Interviewer: The target is a TOBE domain-containing protein: AARAARFVAHFVGNVNMFEGKVAERTDKTARITGATGAQILVENAGNAAAAGADIVFAIRPEKIKVSSKKPADGVNALEGEVYDIAYLGDMTVYHVRLDDGQLVRASALNAARITEDPLTWNDRAWVSFRPDAGVVLTR

The starting minibinder is: DDDFELQLSIFYVNFFLEENGVEGYIDEEEVKKLAKVLLKVLKDNANSGKSDEEISEIFLDKVKEEYPEIYEKLKKAEQ

Here is the predicted structure of the unmutated complex.
């Protein structure tokens, strides 16, 4: 029992939550608008995420990419500032404050970062993720 | 029981199972059972100051007590 607890250190607080209301639906997607007006697209929102519904999009840090350059079309992309960086052996966790104030954690394997411009404290950065990279929770 | 807290606990359990490579051993009904245990542990220890590791130990102890067959699956995959 005690041995399993070590790998669970990231268990409970290791999630990003994007709160908002469903502004519109398409066949596959829902557009979610946060209180500050920031918008994201999500897939597989289900019938409970009708227009006007309060929802939370929950997404793990390893599903979020951080980059110095604007990402290609077809993903959610939000801009902010790197305010902390944690080095955890073979991976790095970026802590980004988005322009709307939302705090985001994004993790990447160190080997996967070798071909991008390095990001450091106080750099402007893009946070991006696919519409299907998380789960929709309803209230 | 389709409330938000249970949905979030299911998300946490699935994340835990994926991180530990055991998602293939635990079916949806078992995930729901684990999620209910986790939700109670989180509620009982809200504002306790306990670390993620401490919470995880309590969770696994409760799983061992309430669902020993599920607990054994988790231990076997840990090896």
């Amino acid at each position: 029992a005690a041995r399993a607890a070590r790998f669970v250190a990231h268990f409970v607080g290791n999630v990003n939550m994007f709160e908002g209301k469903v502004a519109e639906r398409t066949d596959k997607t829902a557009r979610i608008t946060g209180a500050t007006g920031a918008q994201i697209l999500v897939e597989n929102a289900g019938n409970a995420a009708a227009a006007g519904a309060d929802i939370v999009f929950a997404i793990r840090p390893e599903k979020i990419k951080v980059s110095s350059k604007k990402p290609a079309d077809g993903v959610n992309a939000l801009e902010g500032e790197v305010y902390d960086i944690a080095y955890l052996g073979d991976m790095t966790v970026y802590h980004v404050r988005l322009d709307d104030g939302q705090l985001v954690r994004a993790s990447a394997l160190n080997a996967a970062r070798i071909t991008e411009d390095p990001l450091t404290w106080n750099d402007r950065a893009w946070v991006s993720f696919r519409p299907d990279a998380g789960v929709v929770l309803t209230r | 029981d389709d409330d938000f807290e249970l949905q979030l606990s299911i998300f946490y359990v699935n994340f835990f199972l994926e991180e530990n490579g055991v998602e293939g051993y635990i079916d949806e009904e078992e995930v729901k059972k684990l999620a209910k245990v986790l939700l109670k542990v989180l509620k009982d220890n809200a504002n306790s100051g306990k670390s993620d590791e401490e919470i995880s130990e309590i969770f696994l102890d409760k799983v061992k007590e309430e669902y020993p067959e599920i607990y054994e699956k988790l231990k076997k995959a840990e090896q």

Designer: Every structure and binding outcome here comes from computation, not experiment.

Interviewer: What happens with the binder replacements F11Y and S56H?

Designer: Binder F11, on helix 1, rests against target V15, A58, R60 and V135, while S56, on helix 3, meets target A5 and V8. The mutant is predicted to weaken binding greatly, so the starting design remains the incumbent. Its placement is uncertain, but the added hydroxyl may suit that largely nonpolar patch poorly.

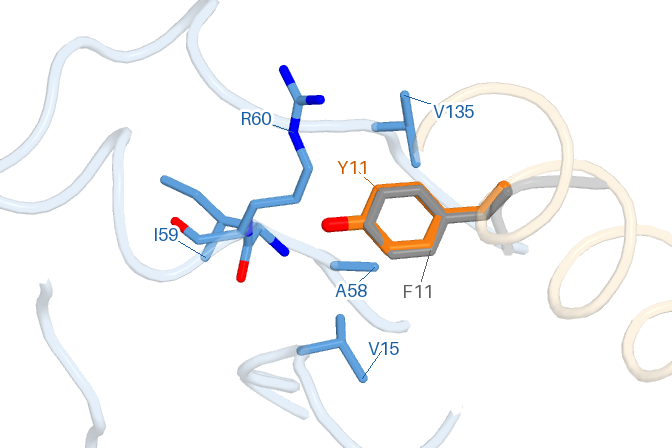
F11Y overlaid on the earlier pose, with the old side chain gray, the new one orange, and target V15, A58, R60 and V135 blue. The close-ups each come from a single predicted structure, whose polar contacts are dashed; a bond that most other predictions lack is treated as absent in the text.

Interviewer: How about F15L, N20E and L38F?

Designer: On helix 1, F15 touches target R60 and N20 touches target F7; on helix 2, L38 meets target F11. The combination is predicted to destabilize the complex and is dropped. No reliable arrangement emerges to explain why.

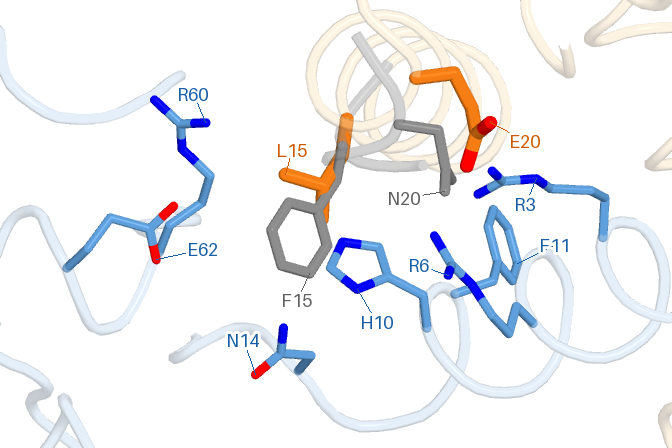
F15L and N20E near target R6, F11 and R60.

Interviewer: And F15Y with E19S?

Designer: F15 leans on target R60, and E19 only grazes target F7. This mutant is predicted to strengthen binding and becomes the incumbent. Y15 keeps target R60, adds V15 and hydrogen-bonds to the N14 backbone, while S19 makes no lasting contact. The tyrosine's extra reach plausibly helps, though removing the charge may also matter.

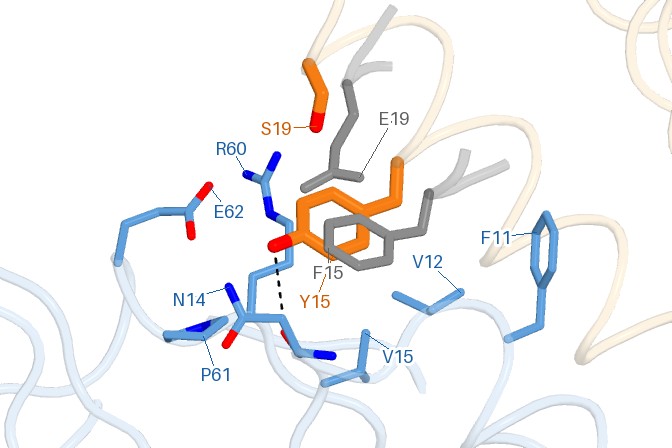
F15Y and E19S with target N14, V15, R60 and E62.

Interviewer: What do L8N and Y12L do?

Designer: Both sit on helix 1, L8 against target M17 and L137, and Y12 against target V12 and V15. They are predicted to destabilize the complex severely, so the incumbent stays. The mutant cannot be placed reliably, but a polar amide and a smaller side chain probably cover this hydrophobic surface less well.

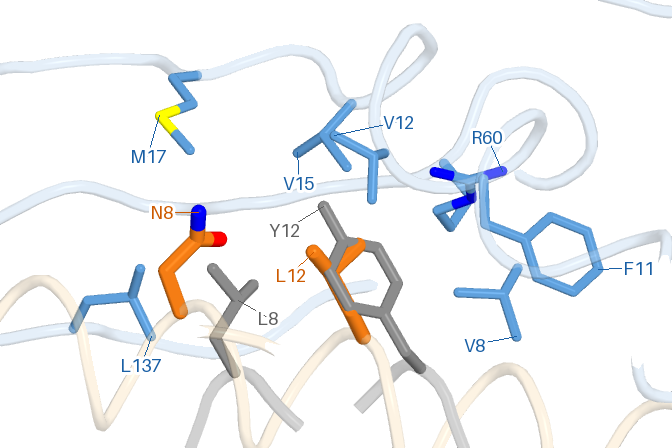
L8N and Y12L beside target V12, V15, M17 and L137.

Interviewer: What about F4L, E5P and S56N?

Designer: F4, early in helix 1, lies against target V56, L137, T138 and R139; E5 and S56 have no consistent partner in the incumbent. The set is predicted to weaken binding and is discarded. Its position is unclear, though proline could disturb the helix and leucine could cover less surface.

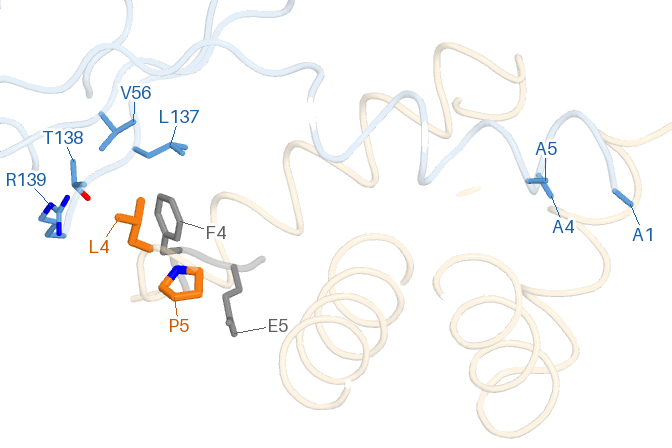
F4L and E5P with target V56, L137, T138 and R139.

Interviewer: How does L8F with N47E fare?

Designer: L8 touches target M17 and L137, while the loop residue N47 has no regular contact. The pair is predicted to weaken binding, and neither is kept. F8 meets the same partners and E47 gains none, so the contacts leave this unexplained. The ring may simply fit less comfortably.

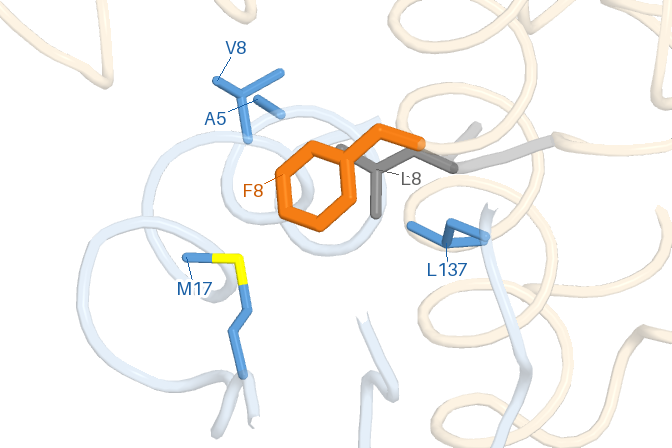
L8F beside target M17 and L137.

Interviewer: And Y15W with D52N?

Designer: Y15 engages target N14, V15 and R60, while D52, on helix 3, currently lacks a steady partner. These replacements are predicted to stabilize the complex, and both carry forward. W15 loses the hydrogen bond but spreads across target F11, N14, V15, R60 and P61, and N52 meets target A9 and H10. Binder F11 also reaches target I59, and S56 hydrogen-bonds to the target V8 backbone. The broad indole is a likely contributor, although its effect is not isolated.

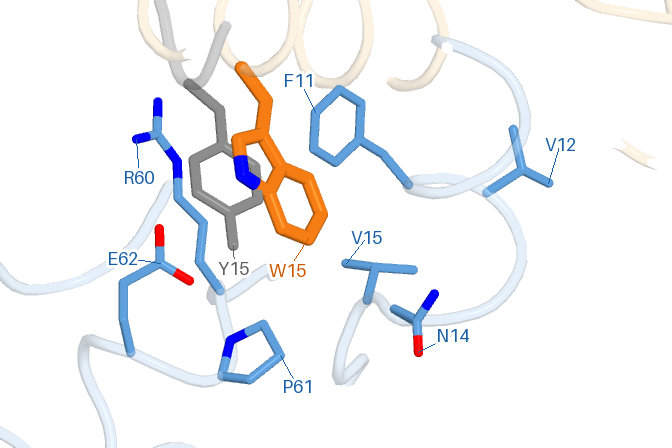
Y15W among target F11, N14, V15, R60 and P61.

Interviewer: What comes of Y12F and N52D?

Designer: Y12 sits against target F11, V12 and V15, and N52 against target A9 and H10. The mutant is predicted to strengthen binding and takes over as incumbent. F12 keeps the same neighbors, while D52 retains target A9. Shedding a hydroxyl may suit the nonpolar patch, but the restored aspartate could contribute.

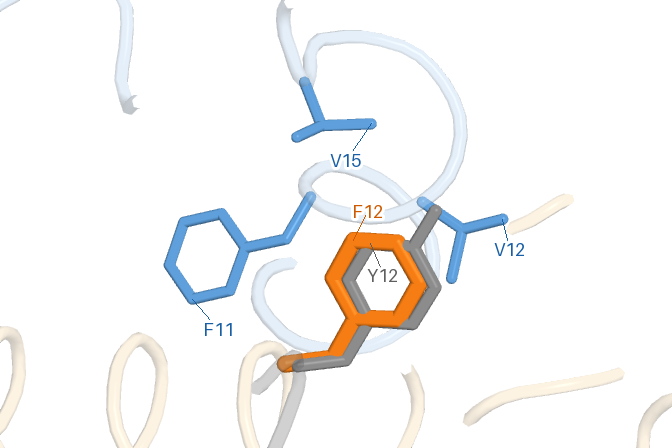
Y12F with target F11, V12 and V15.

Interviewer: How about F12E and S19E?

Designer: F12 covers that same patch, and S19 just brushes target F11. This pair is predicted to weaken binding sharply and is rejected. E12 holds only target F11, and E19 lies near the negatively charged target E62. Binder Q7 also loses a hydrogen bond to target T138, and W15 loses target N14. Lost hydrophobic cover and charge repulsion probably both hurt.

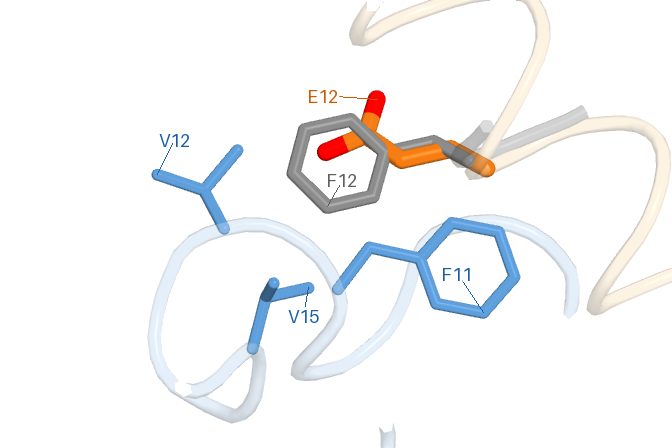
F12E with target F11, V12 and V15.

Interviewer: What about W15V with F16L?

Designer: W15 spans the surface around target N14 and R60, and its helix neighbor F16 touches target V8 and F11. The mutant is predicted to destabilize the complex greatly, so the incumbent holds. Valine at 15 reaches only target R60. L16 keeps its partners and adds target F7, but binder F11 loses target I59 and L38 loses target V8. A small valine apparently cannot replace the indole's broad face, though F16L may share responsibility.

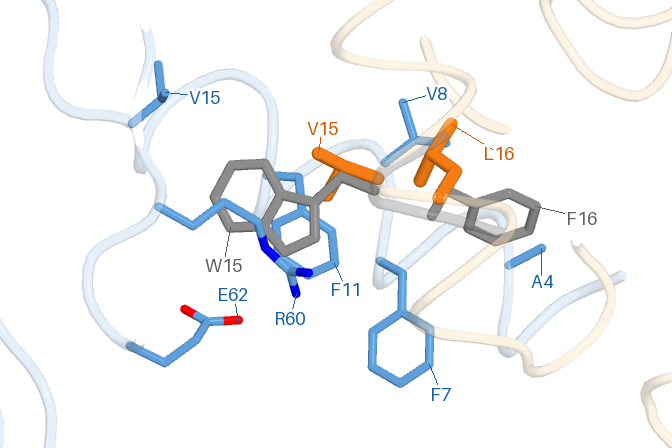
W15V and F16L near target F7, V8, F11 and R60.

Interviewer: And S9D, G24D and K75I?

Designer: These lie in helix 1, a loop and helix 4, respectively, and none consistently touches the target. Predicted binding is essentially unchanged, and the incumbent stays. The new residues find no partners either, which probably explains the indifference.

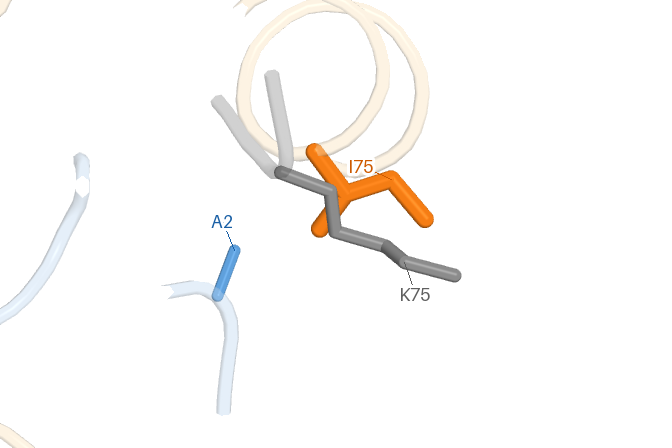
K75I with target A2.

Interviewer: What do F11Y, F16T and L42Y do?

Designer: Binder F11 contacts target V15, A58, I59 and V135; F16 meets target V8 and F11; and L42, on helix 2, meets target V12. Together they are predicted to weaken binding greatly and are dropped. Y11 loses target V15 and I59, and W15 loses target N14. T16 adds target A5, Y42 keeps its partner, and new hydrogen bonds to the target backbone form elsewhere. Both mutants carrying F11Y fare badly, suggesting that its hydroxyl is unwelcome, although neither tests it alone.

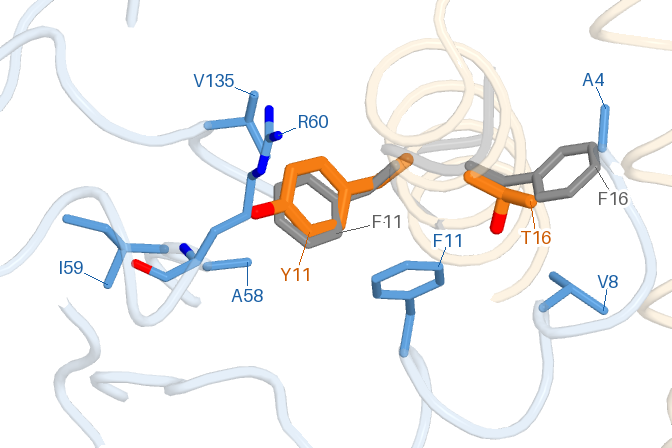
F11Y and F16T near target V8, F11, A58, I59 and V135.

Interviewer: How does the combination of E18L, L38K and D52Y fare?

Designer: E18, on helix 1, forms a salt bridge with target R60, L38 touches target V8, and D52 touches target A9. The mutant is predicted to destabilize the complex severely and is set aside. Its geometry is unresolved, but removing the salt bridge, putting charge beside a valine and adding bulk at 52 could each be costly.

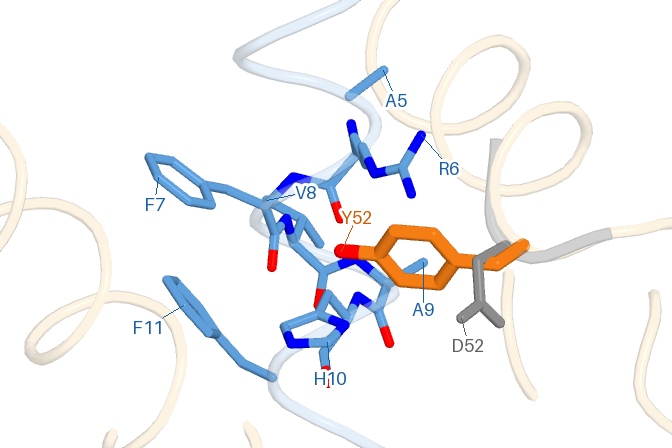
D52Y overlaid on the earlier pose, near target V8, A9 and H10.

Interviewer: What about D2E, D3S and G24D?

Designer: All are loop residues without lasting target contacts. The mutant is predicted to strengthen binding and becomes the incumbent. The new residues have no steady partners either, so the contacts do not explain the gain.

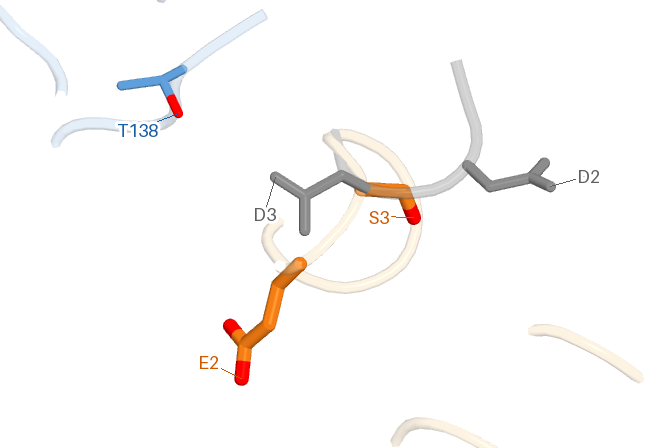
D2E and D3S with target T138.

Interviewer: And F4L with L42F?

Designer: F4 rests against target V56, L137 and R139, and L42 against target V12. The pair is predicted to weaken binding and is not kept. L4 retains those neighbors and F42 adds target A9, but Q7 loses a hydrogen bond to target T138. Both mutants containing F4L lose ground, hinting that the ring helps seat this end of the helix, though crowding by F42 is also possible.

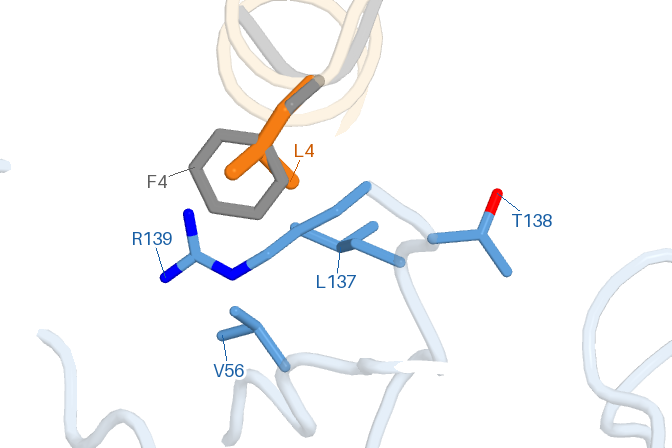
F4L beside target V56, L137, T138 and R139.

Interviewer: What happens with D52E and I55V?

Designer: On helix 3, D52 touches target A9 and H10, and I55 touches A9. The complex is predicted to be about as stable as before, so the incumbent remains. Both keep their partners, and E52 adds a hydrogen bond to target H10. These conservative replacements may matter little or offset each other.

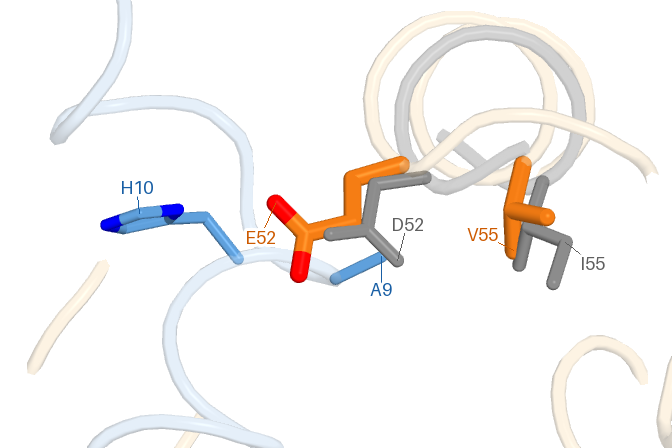
D52E and I55V with target A9 and H10.

Interviewer: Which design is best overall?

Designer: The incumbent carrying D2E, D3S, Y12F, F15W, E19S and G24D, which together are predicted to strengthen binding greatly over the start. Its sequence is: DESFELQLSIFFVNWFLESNGVEDYIDEEEVKKLAKVLLKVLKDNANSGKSDEEISEIFLDKVKEEYPEIYEKLKKAEQ

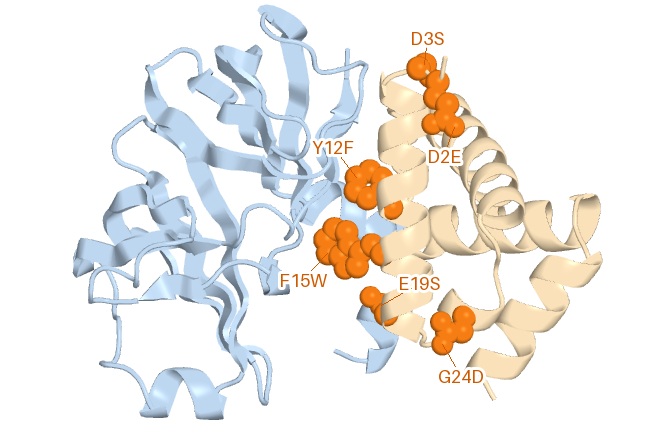
The final complex, with the target pale blue, the binder pale orange, and side chains that differ from the start as orange spheres.

Interviewer: What does this target want from a binder?

Designer: The predictions favor an aromatic, hydrophobic face on helix 1. That means phenylalanine at 4 against target V56 and L137, leucine at 8 beside target L137, phenylalanine at 11 against target A58, I59 and V135, and phenylalanines at 12 and 16 around target F11. Position 15 favors a large aromatic, with tryptophan reaching from target N14 to P61.

Polar contacts flank that face, with Q7 hydrogen-bonding to target T138 and E18 pairing with target R60. Binder L38 and L42 cover target V8 and V12, S56 hydrogen-bonds to the target backbone, and position 52 accepts aspartate, asparagine or glutamate.

The predictions disfavor polar groups at binder positions 8, 11 and 12, smaller side chains at 4, 15 and 16, extra bulk at 8 or 42, and negative charge near target E62. Because every mutant combines replacements, these preferences for individual positions remain inferences.